Engineer: The target is a thioesterase domain-containing protein from Oceanospirillales: MQERISSREWLERTRTSGDVDAILALVPYAQRIGVSAMIEPQGRLYRLAPQQDNIGNVLLPALHGGVVAAFMETAASLELMLVARAVRLPKVIDFSIDYLRTANLVPTLARCTVLREGRRMANVQVCAWQDDATKPIAMARLHLLLAEPPDVDSDAIASHA

The starting minibinder has 69 residues: MPTVHIRRWYTDPELLDLDRDEILERLAQSDPFGAGDLEGKTAAEVRRMIDAFYATLGDYIAYEATVTE

Predicted complex (target, then binder):
Amino acid sequence: MQERISSREWLERTRTSGDVDAILALVPYAQRIGVSAMIEPQGRLYRLAPQQDNIGNVLLPALHGGVVAAFMETAASLELMLVARAVRLPKVIDFSIDYLRTANLVPTLARCTVLREGRRMANVQVCAWQDDATKPIAMARLHLLLAEPPDVDSDAIASHA
Amino acid sequence: MPTVHIRRWYTDPELLDLDRDEILERLAQSDPFGAGDLEGKTAAEVRRMIDAFYATLGDYIAYEATVTE
């Protein structure tokens, strides 16, 4: 289905309404691994559903470490789409993660903190946990490029003109 | 079990335009180094797993890993 309004107008409506499902639709991979989001008084709460396809260690069982990392990276990107003025998905410059505790086959939750949002870059921290937010399964930090300006050279020329 | 810290980034800034969903999918489905993947393994085994995985991504992703017991 094609959009019938401008991308900017659509995004402004989506942010105003808090329609996180519409933003999640921009990341097909997130839907495939079972990512959803909810609005809470503290902000967005991201959730990774306990799917069998995400198991890395069948003996425990435990979630695949790469899926946990992908969930947290996706959460950071979605957070910036919802709270920043980006008109497209931010690009990840680097990703750092500490794997702290085994991720069991139960729901995983994450919350993002935008540590800095500059003109072109953002720094986001992600905390993921399962049953106790004070005992994270992983902690991540990301630097992301925000949406590019329409035209840097044109903007510079206009400024001098 | 060993503790693991991984930092990863693109090997060439010009590759920042790569399809993120494709890269993320490859990383997520073949990355065997979460805490649950480490149960019962030595730090040396864990390092081998991380290095073997990232060897398949050498054209796109660079990494640093710290593995301690």

Where do they meet?

Analyst: The binder's first strand pairs with the target strand spanning Phe95 to Tyr99. Its first helix lies against target Tyr29, Val67 and Ala70, and the following loop reaches target His64 and Gly66. All structures and outcomes here are computed predictions, untested by experiment. Each design is compared with the template, the best design so far.

Engineer: What does Leu16Val + Arg20His + Asp21His do to the binder?

Analyst: It is predicted to be tolerated, with no gain, so the template stays. Position 20 trades a hydrogen bond to target Pro90's backbone for one to target Glu73. Val16 meets target Lys91, and His21 keeps the contact with target Tyr29.

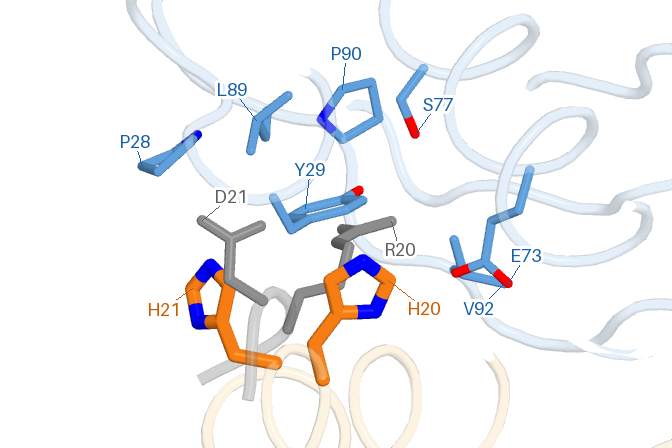
Arg20His + Asp21His near target Tyr29, Glu73 and Pro90, with old side chains gray, new ones orange and target residues blue. These views use one predicted model apiece and draw its polar contacts as dashes; a bond that most other predictions lack is treated as absent in the text.

Engineer: And Leu16Met + Ser30Thr + Glu39Leu?

Analyst: Predicted affinity is about the same. The longer Met16 lies along target Lys91, Val92 and Ile93, Leu39 reaches target Leu60, and Thr30 has no lasting partner. The extra packing brings no evident benefit.

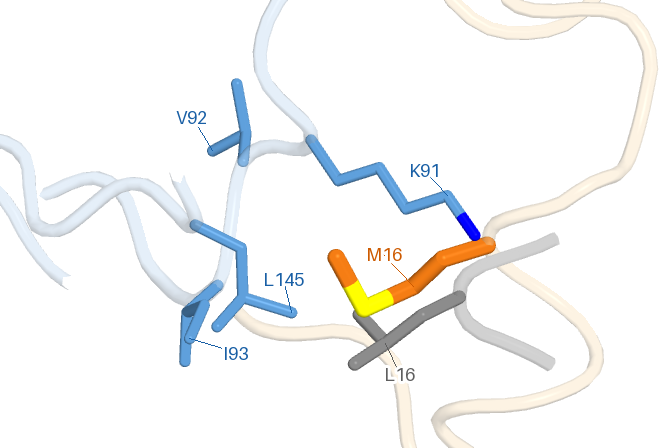
Leu16Met beside target Lys91, Val92 and Ile93.

Engineer: What about His5Lys + Arg8Asn + Gly34Ser?

Analyst: Predicted affinity decreases, and the binder cannot be placed reliably. In the template, His5 hydrogen-bonds to target Ile97 and Asp98, and Arg8 forms a salt bridge with target Glu73. Short, neutral asparagine cannot replace that bridge, though any of the changes could be responsible.

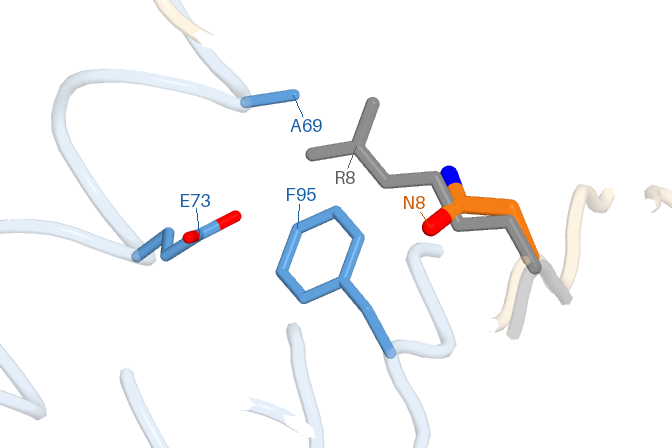
Arg8Asn with target Glu73 and Phe95.

Engineer: Ala35Leu alone?

Analyst: The change is predicted to be tolerated. Alanine rests on target Arg101, whereas leucine contacts target Gly65, Tyr99, Thr102 and Ala103 and makes a backbone hydrogen bond with Leu63. These contacts do not explain the lack of improvement.

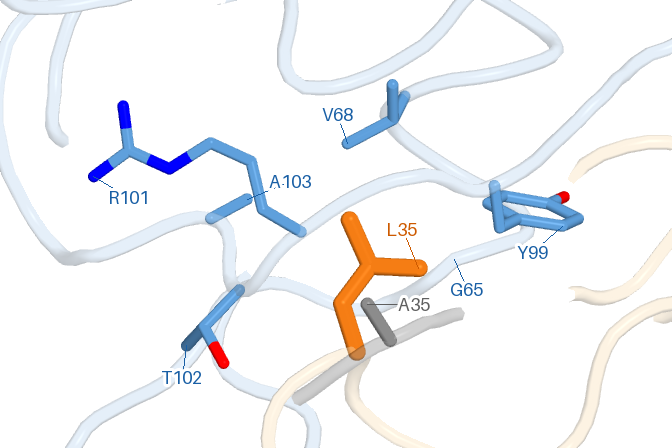
Ala35Leu among target Tyr99, Thr102 and Ala103.

Engineer: How does Arg20Met fare?

Analyst: Predicted affinity holds level. Methionine gives up the bond to target Pro90 and settles against target Glu73 and Leu89, so packing may offset the lost polar contact.

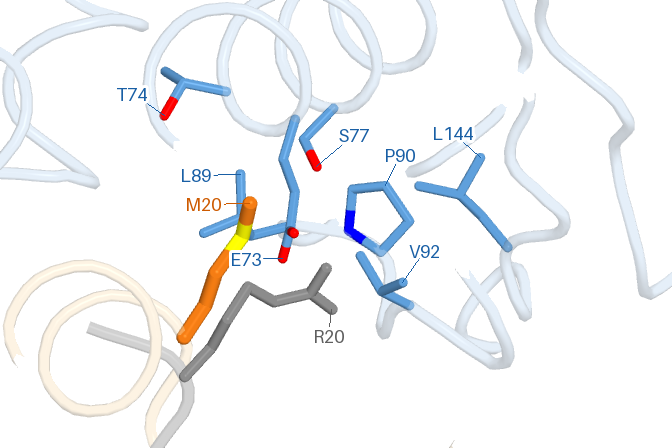
Arg20Met near target Glu73, Leu89 and Pro90.

Engineer: And Arg20Asn + Asp31Ala + Phe33Val?

Analyst: This design is predicted to be tolerated. All three smaller residues only graze the target, loosening contacts with its Pro90, Gly66 and Tyr99, and binder Asp17 loses its salt bridge to target Lys91. Those interactions appear dispensable here.

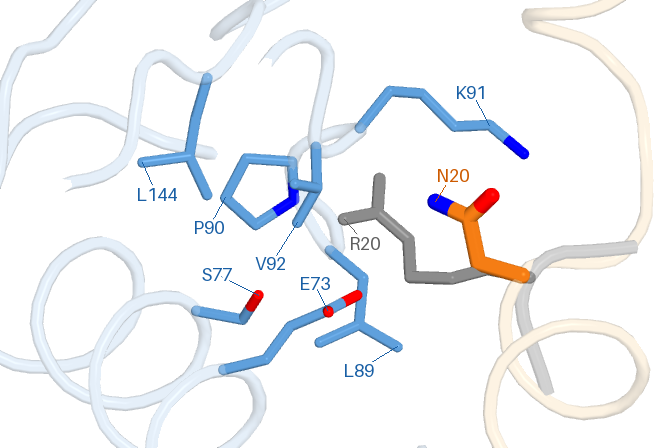
Arg20Asn near target Pro90, Lys91 and Val92.

Engineer: What happens with His5Val + Leu24Val + Gln29Glu?

Analyst: It is predicted to be damaging, with no trustworthy binding arrangement. Val5 cannot make histidine's side-chain hydrogen bonds, and Val24 may be too short to fill leucine's place against target Tyr29 and Ala70. The individual effects are unresolved.

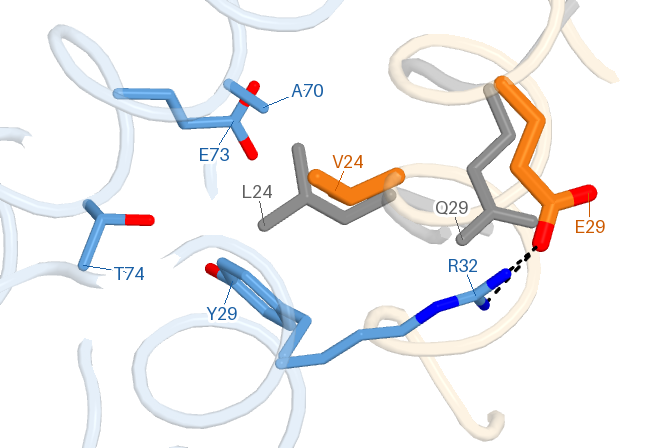
Leu24Val + Gln29Glu with target Tyr29, Arg32 and Ala70.

Engineer: Leu16Asp?

Analyst: Predicted affinity is essentially unchanged. Leucine only brushes target Val92 and aspartate makes no stable contact, so there is probably little to lose.

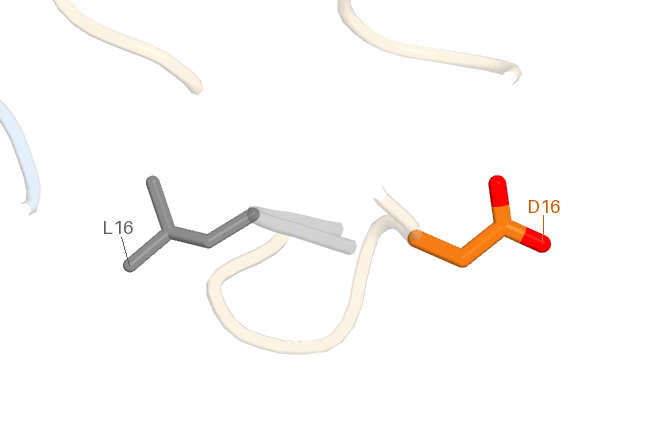
Leu16Asp, with the old binder overlaid on the new pose and no target residue close enough to draw.

Engineer: What about Leu24Asp + Leu27Phe + Ser30Glu?

Analyst: Predicted affinity is lower, and the binder's placement is uncertain. Burying a charge where Leu24 meets target Tyr29 and Ala70 is plausibly costly, although the larger residues at the lightly contacting positions 27 and 30 may contribute.

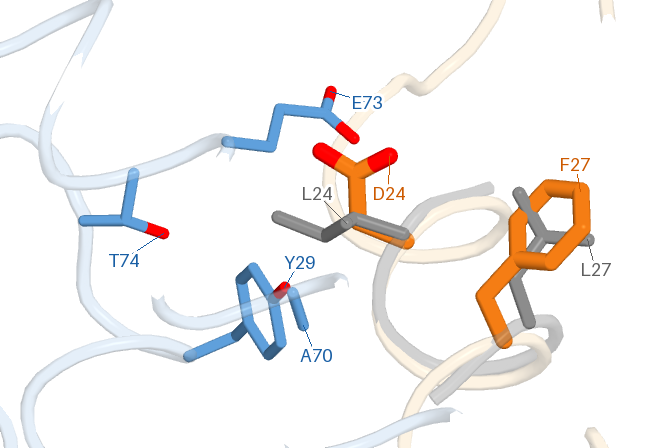
Leu24Asp + Leu27Phe near target Tyr29, Ala70 and Glu73.

Engineer: And Arg20Gln?

Analyst: Predicted affinity increases, and this becomes the template. Instead of bonding to target Pro90, the residue now lies against target Lys91 and hydrogen-bonds to the backbone of Val92. A neutral amide of this length seems to fit, whereas the shorter asparagine makes no such bond.

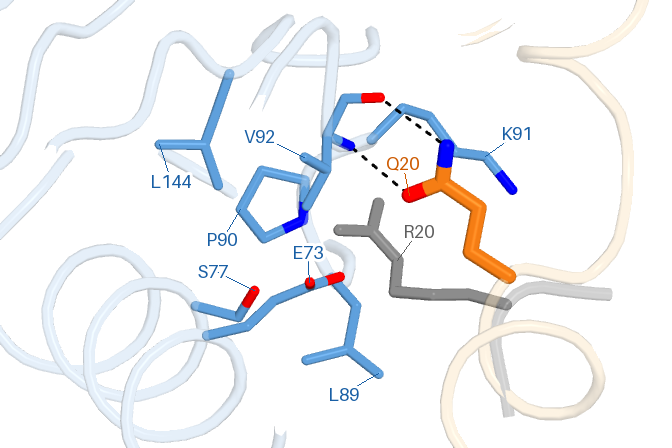
Arg20Gln near target Pro90, Lys91 and Val92.

Engineer: How about Met1Tyr + His5Trp + Arg8Lys?

Analyst: The combination is predicted to be damaging. Lys8 preserves arginine's contacts, but Tyr1 largely loses touch with target Arg101. Trp5 leans on target Ser96 without histidine's bonds to target Ile97 and Asp98, a plausible cause that this design does not isolate.

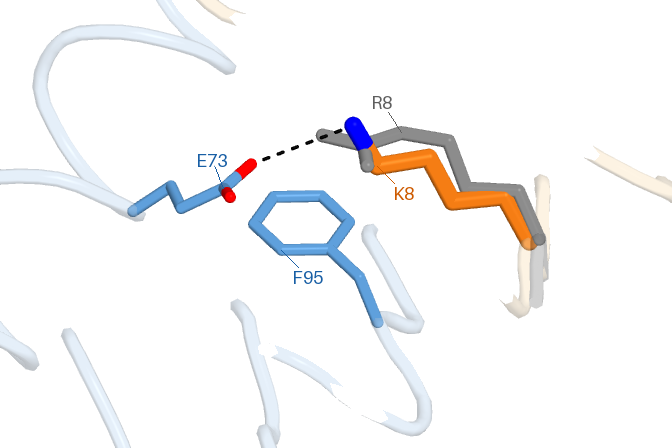
Arg8Lys with target Glu73 and Phe95.

Engineer: Val4Ile + Ile6Gly + Asp37Gln?

Analyst: Predicted affinity is far lower, and no dependable complex emerges. In the template, Val4 and Ile6 pair through their backbones with target Tyr99 and Ile97. Flexible glycine favors strands poorly and may undo that pairing, though the other changes could also matter.

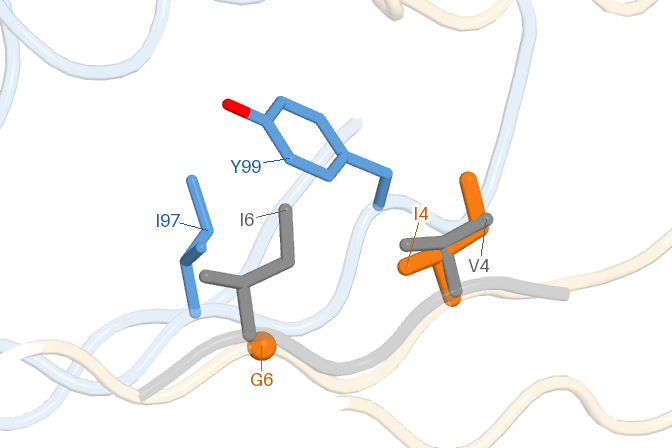
Val4Ile + Ile6Gly opposite target Ile97 and Tyr99.

Engineer: What does Gln20Val + Gly36Val + Asp37Gln do?

Analyst: Predicted affinity decreases. Val20 touches target Leu89 but cannot make glutamine's bond to target Val92. Position 36 loses its backbone bond to target Asn57, and Gln37 makes only glancing contacts. Either lost bond could contribute.

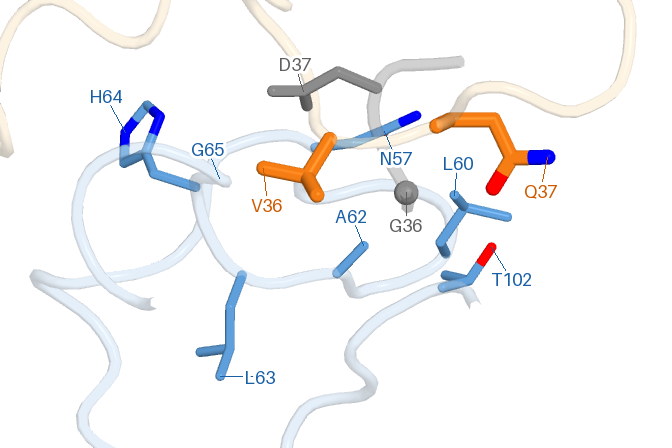
Gly36Val + Asp37Gln near target Asn57, Leu63 and Thr102.

Engineer: And Gln20Ser + Glu25Phe + Asp31Leu?

Analyst: This is predicted to be damaging, leaving the binding geometry in doubt. Serine may not reach target Val92, Phe25 cannot keep the salt bridge to target Arg32, and Leu31 may fit poorly where aspartate meets target His64 and Gly66.

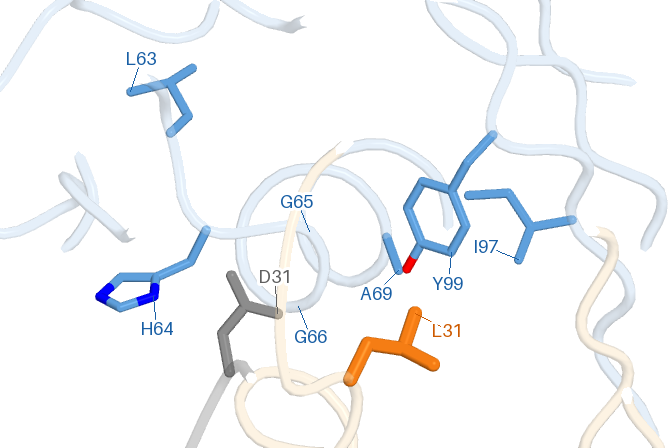
Asp31Leu near target His64 and Gly66, with the variant overlaid on the earlier design's pose.

Engineer: What about Arg7His + Asp12Ser + Ala35Thr?

Analyst: It is predicted to be advantageous, and all three changes enter the template. His7 replaces a salt bridge to target Asp94 with a hydrogen bond, while position 12 still lacks a stable partner. Thr35 hydrogen-bonds to the backbones of target Leu63 and Ala103 and rests against Tyr99 and Thr102. Its hydroxyl may suit this loop better than alanine or leucine does, but its contribution is not isolated.

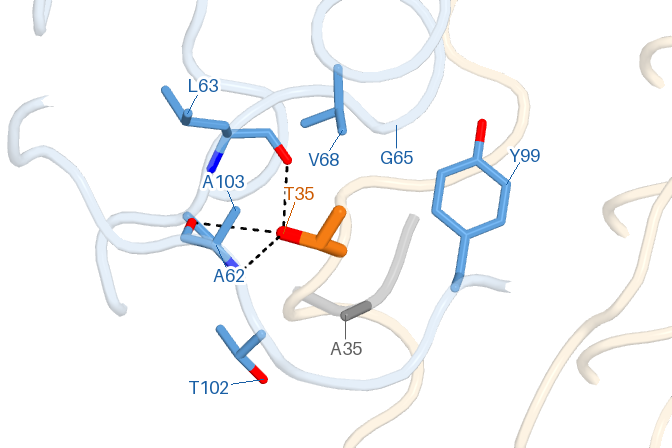
Ala35Thr among target Leu63, Tyr99, Thr102 and Ala103.

Engineer: His7Arg + Arg8Tyr + Leu18Ile?

Analyst: Predicted affinity is much higher, making this the template. Arg7 restores the salt bridge to target Asp94. Tyr8 keeps the pairing and packing with target Phe95 and exchanges the salt bridge to Glu73 for a hydrogen bond. Ile18 merely skims target Lys91. Nearby, binder Tyr10 gains a backbone bond with target Ile93 and packing with Val92, and binder Ile6 meets target Tyr99. Tyrosine favors strands and may help extend the pairing, but the credit belongs to the set.

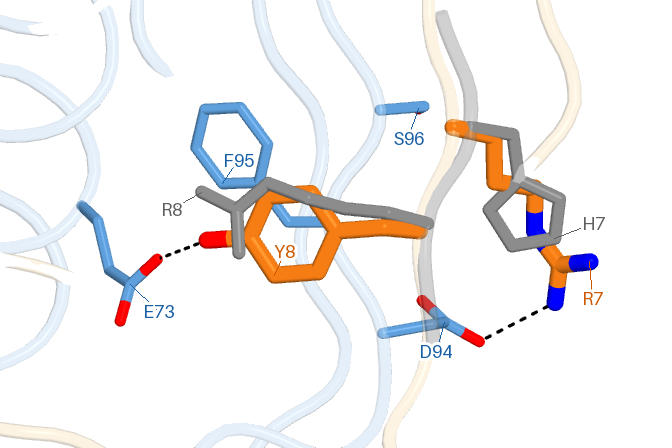
His7Arg + Arg8Tyr with target Glu73, Asp94, Phe95 and Ser96.

Engineer: And Gln29Ala?

Analyst: Predicted affinity is lower, so Gln29 stays. Glutamine lightly touches target Arg32 and His64, and alanine only the latter. Such faint contacts do not explain the decrease.

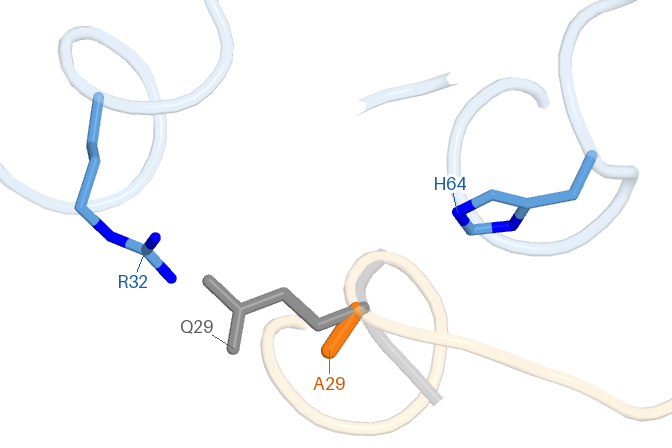
Gln29Ala near target Arg32 and His64.

Engineer: Which design is best overall?

Analyst: The one carrying Arg8Tyr + Asp12Ser + Leu18Ile + Arg20Gln + Ala35Thr, with a confidently modelled interface and far higher predicted affinity than the start: MPTVHIRYWYTSPELLDIDQDEILERLAQSDPFGTGDLEGKTAAEVRRMIDAFYATLGDYIAYEATVTE

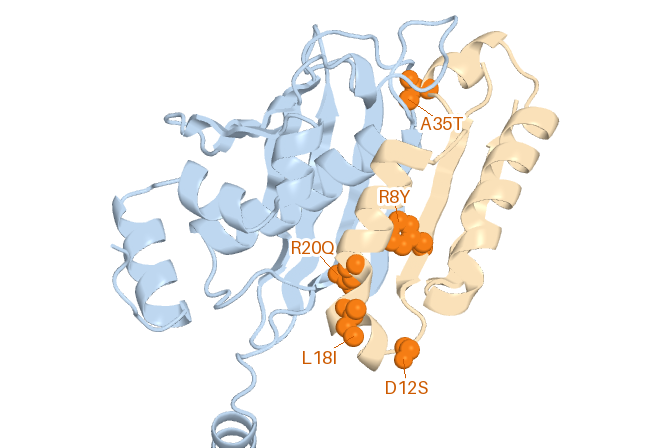
The final complex, with the target pale blue, the binder pale orange and side chains that differ from the start as orange spheres.

Engineer: So what does this target want from a binder?

Analyst: The predictions favor a strand, binder positions 4 to 10, paired along target Ile93 to Tyr99. It carries strand-forming Val4 and Ile6, His5 bonding to target Asp98, positive Arg7 facing target Asp94, and aromatic Tyr8 reaching target Glu73 and Phe95.

On the helices, they favor Gln20's amide for target Val92's backbone, the only gain traced to a single change. The best design also has hydrophobic Leu24 against target Tyr29 and Ala70, acidic Glu25 beside target Arg32, and Thr35's hydroxyl near target Leu63 and Ala103.

They disfavor trimming binder Gln29 to alanine. On the weaker evidence of combined changes, they also disfavor replacing His5, putting glycine at position 6, and shrinking or charging position 24. Extra hydrophobic contact at binder positions 16, 35 or 39 brings no predicted gain.